Designing a nanobody against a PemK/MazF family toxin

The target was a type II toxin-antitoxin system PemK/MazF family toxin from Photobacterium phosphoreum.

Target sequence: MVSKFDVVLVNLDPSVGKECQKTRPCVVVSPTDLNNKLGTVQIAPLMSAKRGWVFRPVVQNKVESEVAIDQIRAINKTRIIRNLGHLSAEDAEKVQVVLEAFYAR

Starting nanobody, numbered sequentially along the chain: QVKLQQSGGGLVQPGGSLRLSCAASESTEDIFGWGWYRQAPGNQRELVATIYARGKTNYADSVKGRFTISRDNAKNTVYLQMNNLEPGDTAVYYCNLAIRLAGGRPYDYWGQGTQVTVSS

Predicted complex (target, then binder):
């Protein structure tokens, strides 16, 4: 269904389809096996306006973007509008390095 | 009250090397990581290299294989070894120290910047 490190277009609006259209590309960060078993996935938003924090890895997604590890959230799969692709192996590794560092003791 | 003092930098010919240093005025606990950023005139500040508390590193594609980030925890210092410099590396370089405050809240400190100029 959705794999870890897929890039998905997500409706982050509190009320789907009614108010401000906060659709945003996001990186799937939850494990693929878990994604297949649950109704939810965990995602990190992609930000084209770069803040320049060490805990936000930079990846290529049409344009150079930051992955907002600090804004990871669980979403219901119904909020996924479409699958946009998958990170390159190199970019996936950059994200993995920061995920491990961000959640380390 | 932590201050980051940068040193190194200067003018170098293409193909040359420089080493940047950035020392924190005091030790900190709960270090998330150190970063080096650079900004050329007319451009946004860009991430160059990071080193995290457990020693893992990330590099911008443009510097991979030429630049090496390292640290000396006993001296509260991060380094950037820059080899095979190109005119495109000309920029002001900034160091960054990111920590976790009590309660886990992230916070960071920035160095004052140092000019690196690669003459053609």
């Amino acid at each position: 269904m959705v794999s870890k490190f897929d890039v998905v277009l997500v409706n982050l609006d509190p009320s789907v389809g009614k108010e401000c259209q906060k659709t945003r590309p996001c990186v799937v960060v939850s494990p693929t096996d878990l994604n297949n078993k649950l109704g939810t996935v965990q995602i990190a938003p992609l930000m084209s306006a770069k803040r320049g924090w060490v805990f936000r890895p930079v990846v290529q997604n049409k344009v150079e973007s930051e992955v907002a590890i600090d804004q990871i959230r669980a979403i219901n799969k119904t909020r996924i509008i479409r699958n946009l692709g998958h990170l390159s192996a190199e970019d996936a590794e950059k994200v993995q390095v920061v995920l491990e560092a961000f959640y380390a003791r | 009250q932590v201050k980051l003092q940068q040193s190194g930098g200067g003018l170098v010919q293409p193909g040359g090397s420089l080493r940047l240093s950035c020392a924190a005025s005091e030790s900190t606990e709960d270090i998330f990581g150190w970063g080096w950023y650079r900004q050329a005139p007319g451009n946004q500040r860009e991430l160059v290299a990071t080193i995290y508390a457990r020693g893992k590193t990330n590099y911008a594609d443009s510097v991979k294989g030429r630049f090496t980030i390292s640290r000396d925890n006993a001296k509260n210092t991060v380094y950037l070894q820059m080899n095979n410099l190109e005119p495109g590396d000309t920029a002001v370089y900034y160091c960054n120290l990111a920590i976790r405050l009590a309660g886990g809240r992230p916070y960071d400190y920035w160095g004052q910047g140092t000019q690196v100029t690669v003459s053609s």

Every structure and binding outcome here came from a computed prediction, and none was measured.

1. The first design carried Ala53→Arg in the binder's CDR2, where alanine had no steady target contact. Predicted binding diminished relative to the parent sequence, meaning the best design so far, and the mutation was dropped. The arginine hydrogen-bonded to the backbone of target Arg105, but binder Asn58 and Asp61 lost their hydrogen bond and salt bridge, respectively, to target Lys94. Those losses may have outweighed the gains.

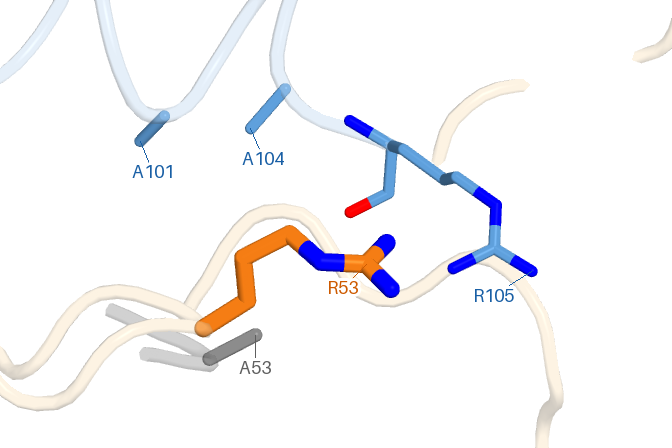
Ala53→Arg, with the old side chain gray, the new one orange, and target Ala101, Ala104 and Arg105 blue. In every panel, a dashed line is a polar contact in that particular model; a bond that most other predictions lack is treated as absent in the text.

2. Phe32→Arg and Gly35→Val came together in CDR1. The phenylalanine had rested against target Val54, Phe55, Ala101 and Phe102, while the glycine only grazed Val54. The pair was worth a look, because it impaired predicted binding, and it was not kept. No reliable bound structure emerged. A charge in a nonpolar patch was a plausible cause, though the added valine could also have interfered.

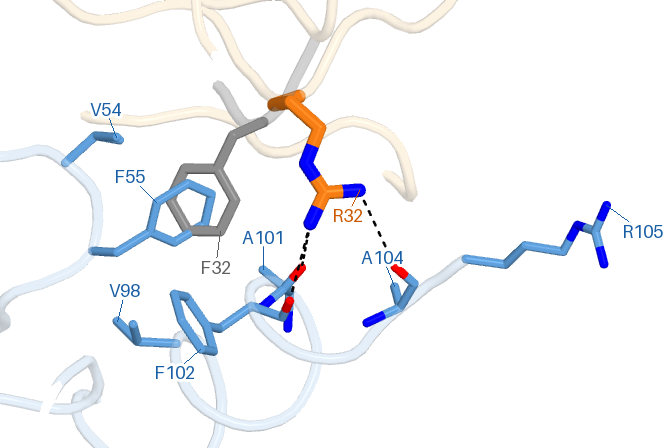
Phe32→Arg with target residues including Val54, Phe55, Ala101 and Phe102.

3. This design combined Phe32→Leu, Tyr52→Leu and Asp108→Gly. Binder Phe32 had covered the nonpolar patch, and Asp108 in CDR3 had brushed target Trp53. Tyr52 in CDR2 had hydrogen-bonded to the target's Val54 backbone and lain against its Val54, Val97, Val98 and Ala101. What the mutations produced was much weaker predicted binding, so the parent sequence stayed. The nanobody could not be placed with confidence, perhaps because two broad aromatic surfaces had gone at once.

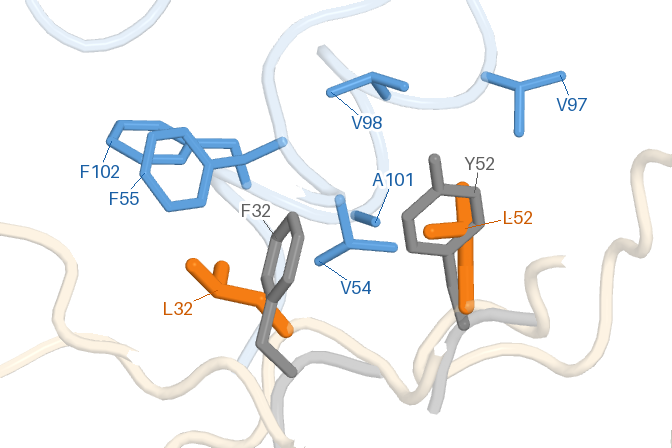
Phe32→Leu and Tyr52→Leu with target Val54, Phe55, Val97, Val98, Ala101 and Phe102.

4. Thr50→Phe replaced a small CDR2 residue that sat against target Val54. Predicted binding diminished sharply, and threonine was retained. The modelled complex was too uncertain to show new contacts, but the space beside the target's valine probably could not hold a phenyl ring.

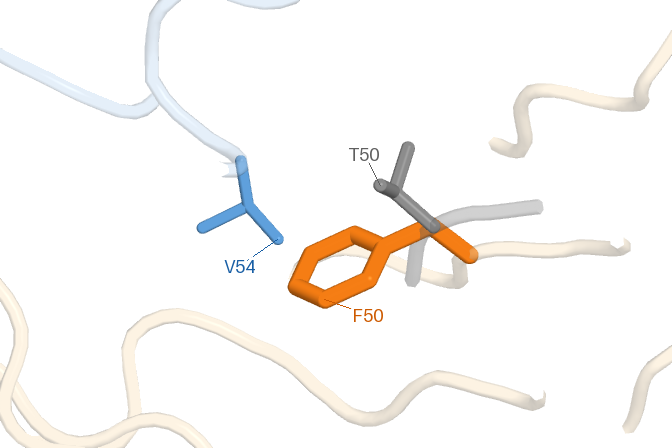
Thr50→Phe with target Val54.

5. Phe32→Met, Arg54→Leu and Asn96→Met changed one residue in each CDR. The old side chains had, respectively, covered the nonpolar patch, leaned on target Ala104 and grazed target Val54. The combination deserved a look, because it hardly moved predicted binding, and the parent sequence stood. Binder Met32 packed only against target Phe55, and binder Leu54 scarcely reached target Ala104, but binder Met96 and Leu47 settled against target Val54. New nonpolar packing may have offset the losses.

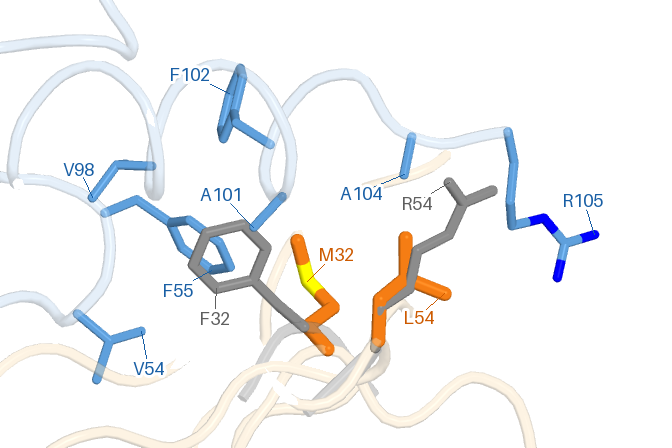
Phe32→Met and Arg54→Leu with target residues including Val54, Phe55, Phe102 and Ala104.

6. Phe32→Trp and Tyr52→Leu altered the two binder rings that shared target Val54 and Ala101. The predicted result was far weaker binding, and neither was kept. There was no trustworthy pose to inspect. Leucine lacked tyrosine's ring and hydroxyl, and tryptophan needed more room than phenylalanine, so either could have been responsible.

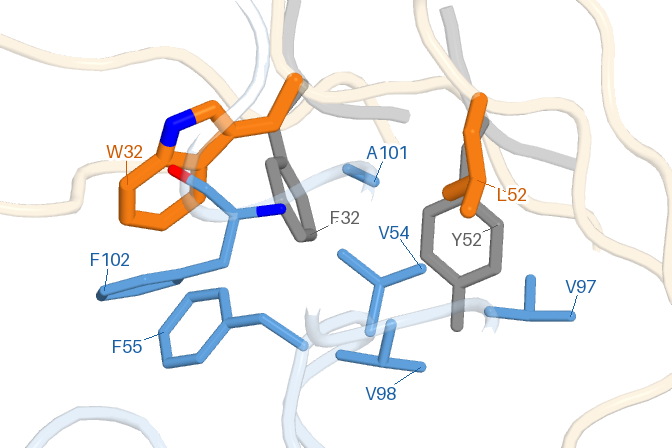
Phe32→Trp and Tyr52→Leu with target Val54, Phe55, Val97, Val98, Ala101 and Phe102.

7. Ala53→Arg was combined with Gly104→Asn and Pro106→Phe in CDR3. Of the old residues, only the proline had a steady contact, with target Phe55. Predicted binding was greatly enhanced, and this design became the parent sequence. Binder Phe106 lay against target Phe55 and Phe102, binder Arg53 hydrogen-bonded to the backbone of target Arg105, and the asparagine found no lasting partner. Since Ala53→Arg alone had been unfavorable, the new aromatic cluster was an attractive explanation, although no design isolated it.

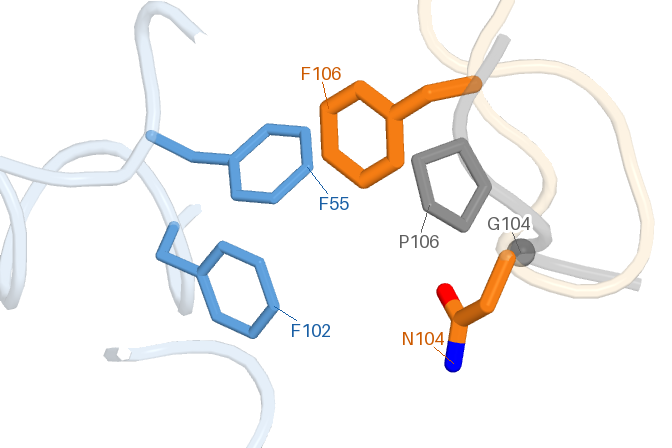
Pro106→Phe and Gly104→Asn with target Phe55 and Phe102.

8. Tyr59→Phe removed a hydroxyl from a CDR2 residue whose backbone had hydrogen-bonded to target Lys94. It was worth noting, because it left predicted binding about the same, and it was not adopted. The phenylalanine only skimmed that lysine, suggesting that neither the hydroxyl nor the backbone bond contributed much.

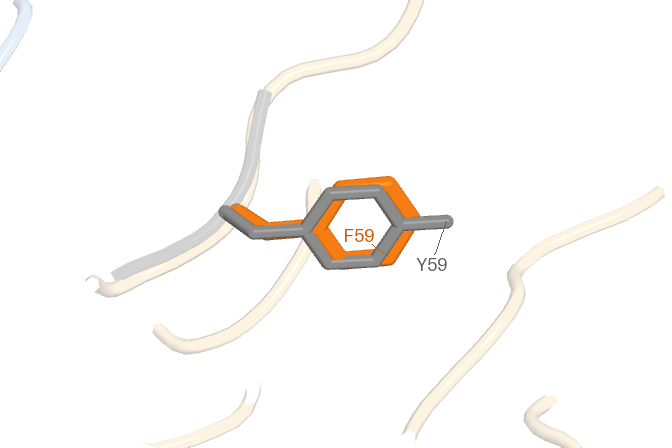
Tyr59→Phe, with no target residue near enough to be drawn.

9. Asn58→Leu replaced a CDR2 residue that had hydrogen-bonded to the target's Lys94 backbone and touched its Lys94 and Val97. What it produced was essentially unaltered predicted binding, so asparagine stayed. Leucine kept both packing contacts without the hydrogen bond, which suggested that a similarly sized nonpolar group could serve as well.

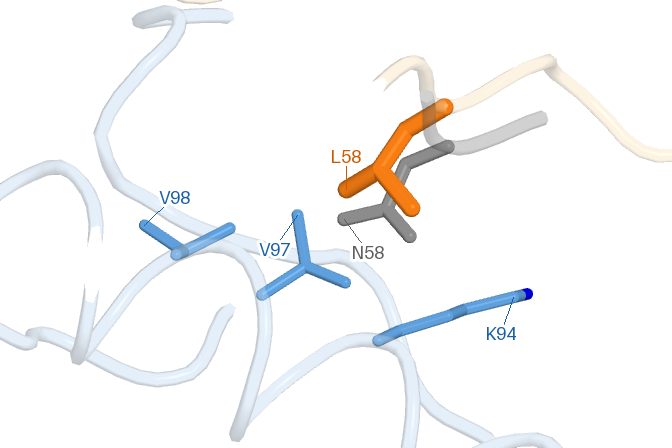
Asn58→Leu with target Lys94, Val97 and Val98.

10. Phe32→Leu, now alone, changed the binder ring that spanned target Val54, Phe55, Ala101 and Phe102. Predicted binding diminished greatly, and the parent sequence was retained. Leucine still met the target's two phenylalanines but lost its Val54 and Ala101. The branched side chain apparently could not cover the patch as the flat ring had, despite being hydrophobic.

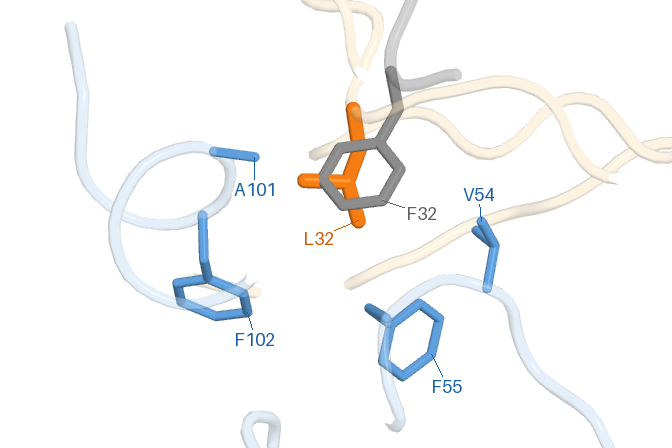
Phe32→Leu with target Val54, Phe55, Ala101 and Phe102.

11. Arg100→Met replaced a CDR3 arginine that had hydrogen-bonded to the backbone of target Ala101, Phe102 and Ala104. The mutation merited a look, because it barely shifted predicted binding, and the parent sequence stayed. Methionine rested on target Phe102, which binder Phe106 released. Binder Arg53 moved from target Arg105 to the backbone of Ala101 and Ala104, while binder Lys56 gained a salt bridge with target Glu100. One arginine seemed to have taken over much of the other's job.

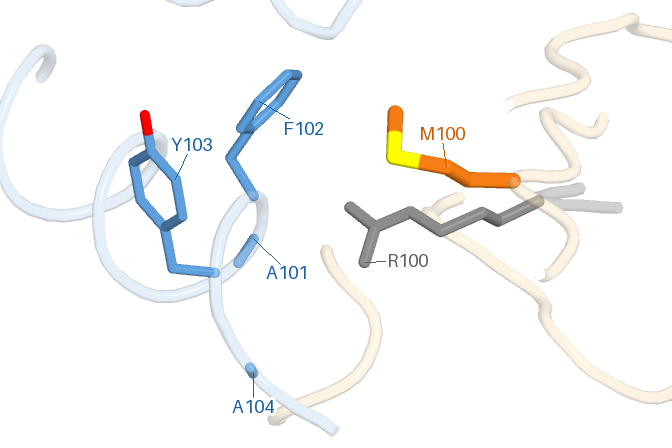
Arg100→Met with target Ala101, Phe102, Tyr103 and Ala104.

12. Ala98→Thr was paired with Arg100→Met in CDR3. The alanine had only just reached target Val54, and the arginine had made the three backbone bonds described above. What the pair produced was tighter predicted binding, and both entered the parent sequence. Threonine packed against target Val54, methionine grazed target Phe102, and binder Arg53 again bonded to target Ala101 and Ala104. Because Arg100→Met alone had been neutral, the gain pointed to threonine in this background, probably through a closer fit around the target's valine.

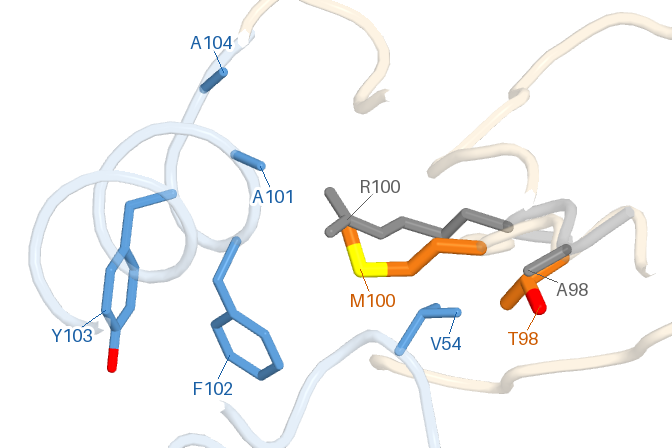
Arg100→Met and Ala98→Thr with target Val54, Ala101, Phe102, Tyr103 and Ala104.

13. This design carried Tyr52→Arg, Arg54→Tyr and Thr98→Lys. Binder Tyr52 and Thr98 had both pressed against target Val54, the tyrosine also reaching the target's helix, while binder Arg54 had touched target Ala104. Predicted binding diminished steeply, and all three were discarded. No dependable pose was found. Two positive charges beside a nonpolar valine were a likely burden, since burying a charge means stripping away its water, but the individual effects were not separated.

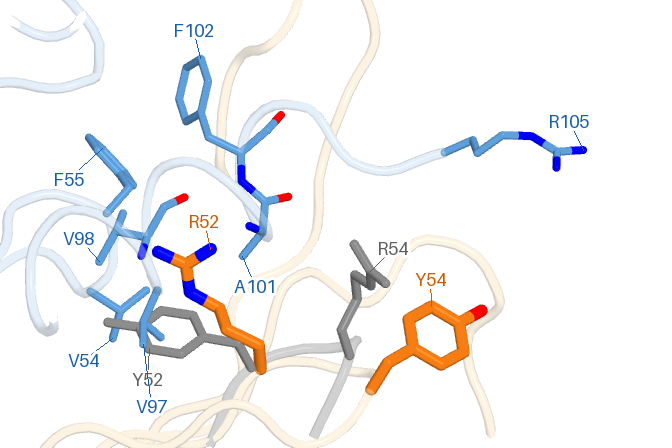
Tyr52→Arg and Arg54→Tyr, laid onto the earlier design's pose, with target residues including Val54, Val97, Val98 and Ala101.

14. Asp108→Glu lengthened a CDR3 side chain that had no steady target contact in the parent sequence. It was worth a look, because it improved predicted binding, and it was carried forward. Glutamate lightly touched target Trp53. The extra methylene may have supplied useful reach, though so faint a contact did not fully explain the gain.

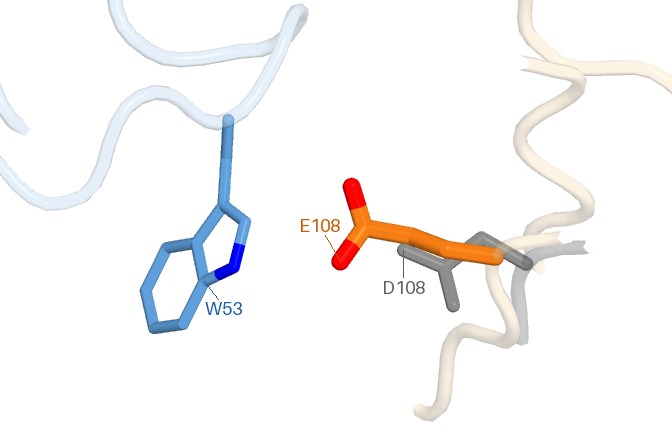
Asp108→Glu with target Trp53.

15. Tyr52→Leu, Lys56→Trp and Glu108→Leu came together. The tyrosine had bridged target Val54 and the helix, the lysine had lain on target Val97 and paired with target Glu100, and the glutamate had brushed target Trp53. What they produced was far weaker predicted binding, and none was kept. The binding geometry was uncertain. Every design containing Tyr52→Leu had fared badly, but always alongside other mutations, and here removing the lysine's salt bridge could also have mattered.

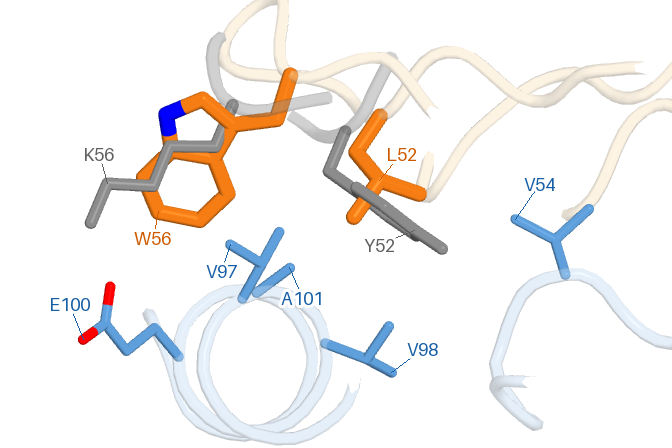
Tyr52→Leu and Lys56→Trp with target Val54, Val97, Val98, Glu100 and Ala101.

16. This design combined Phe32→Trp, Asn58→Ser and Tyr59→Phe. The phenylalanine had covered the nonpolar patch, the asparagine had held target Lys94 and Val97, and the tyrosine had grazed that lysine. Predicted binding was greatly diminished, so the parent sequence stood. Tryptophan kept the patch and added target Val98, but serine made no steady contact. Binder Tyr52 lost its packing with target Val54 and Val98, and binder Arg53 lost a backbone bond to target Phe102. The larger ring may have displaced its neighbors, with the shorter serine adding to the cost.

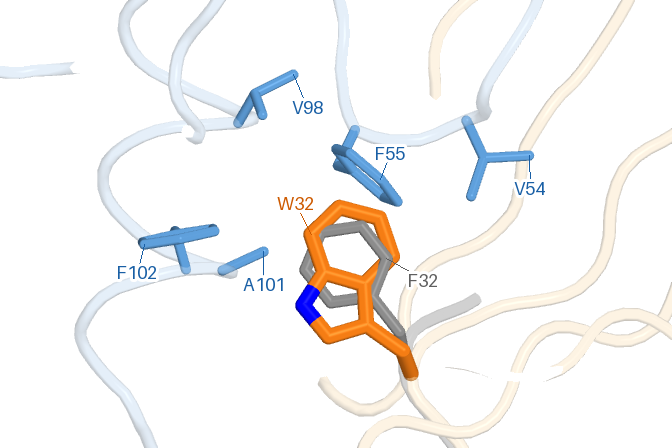
Phe32→Trp with target Val54, Phe55, Val98, Ala101 and Phe102.

17. Glu108→Ser shortened and neutralized the binder residue that skimmed target Trp53. It deserved attention, because it impaired predicted binding, and glutamate stayed. Serine had no steady partner, binder Phe106 left target Trp53 and picked up Phe102, and binder Met100 lost target Phe55. Glutamate may therefore have helped indirectly, by positioning CDR3.

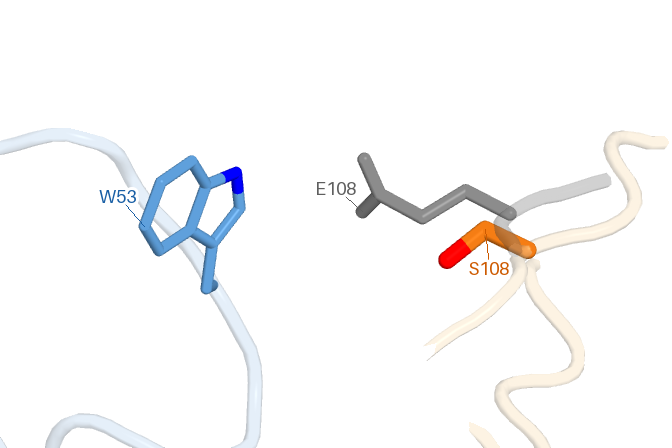
Glu108→Ser with target Trp53.

18. Phe32→Trp, on its own, enlarged the binder ring lying on target Val54, Phe55, Ala101 and Phe102. What it produced was much weaker predicted binding, and it was dropped. Tryptophan kept all four contacts and added a hydrogen bond to the target's Ala101 backbone. However, binder Tyr52 again lost its packing with target Val54, and binder Arg53 its bond to target Phe102. The extra bulk probably disturbed CDR2, at a cost the new bond could not repay.

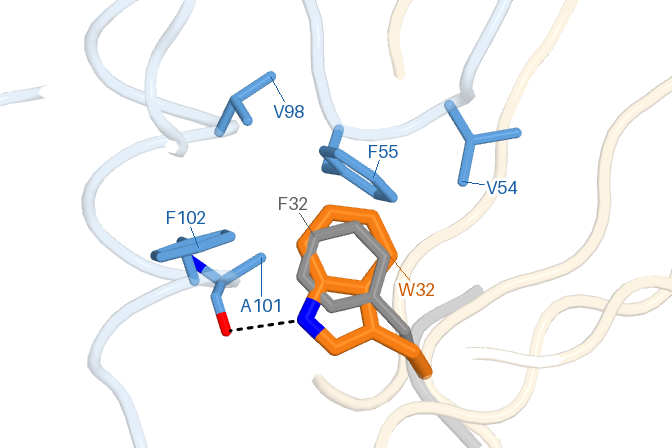
Phe32→Trp with target Val54, Phe55, Val98, Ala101 and Phe102.

The best design overall was design 14, carrying Ala53→Arg, Ala98→Thr, Arg100→Met, Gly104→Asn, Pro106→Phe and Asp108→Glu. It was predicted to bind far better than the starting nanobody, with a confidently modelled interface.

Final sequence: QVKLQQSGGGLVQPGGSLRLSCAASESTEDIFGWGWYRQAPGNQRELVATIYRRGKTNYADSVKGRFTISRDNAKNTVYLQMNNLEPGDTAVYYCNLTIMLAGNRFYEYWGQGTQVTVSS

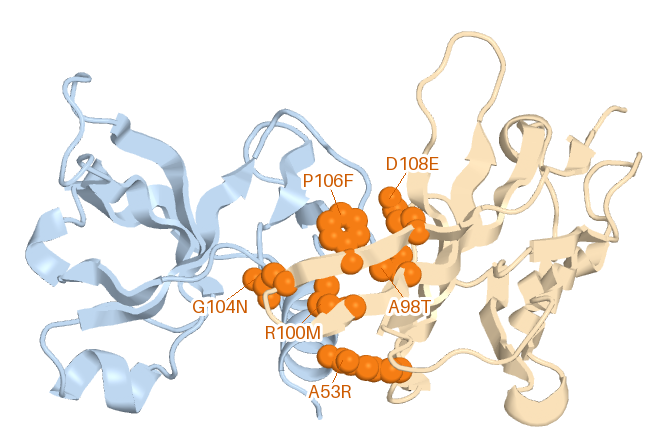
The whole final complex, with the target pale blue, the binder pale orange, and side chains that differ from the start as orange spheres.

The predictions favored a binder that fitted closely around the target's loop residues Trp53, Val54 and Phe55 and its helical residues Val97, Val98, Ala101 and Phe102. Binder Phe32 and Tyr52 bridged these two surfaces. Position 32 favored phenylalanine over both leucine and tryptophan, while methionine was tolerated in the one combination tried. Tyrosine appeared important at 52, although it was never replaced alone. Compact threonines at binder positions 50 and 98 suited target Val54, and binder Met100 and Phe106 supplied nonpolar surfaces for the target's aromatic rings.

Around this core, the favored designs had an arginine, finally binder Arg53, hydrogen-bonding to the target's backbone near its C-terminus. Binder Lys56 and Asp61 paired with target Glu100 and Lys94, respectively, and glutamate was preferred to aspartate or serine at binder position 108. Binder positions 58 and 59 tolerated leucine and phenylalanine, respectively. The predictions argued against a bulky ring at 50 and leucine or tryptophan at 32, and, less directly, against removing Tyr52 or placing positive charges at 32, 52 or 98, beside the target's Val54.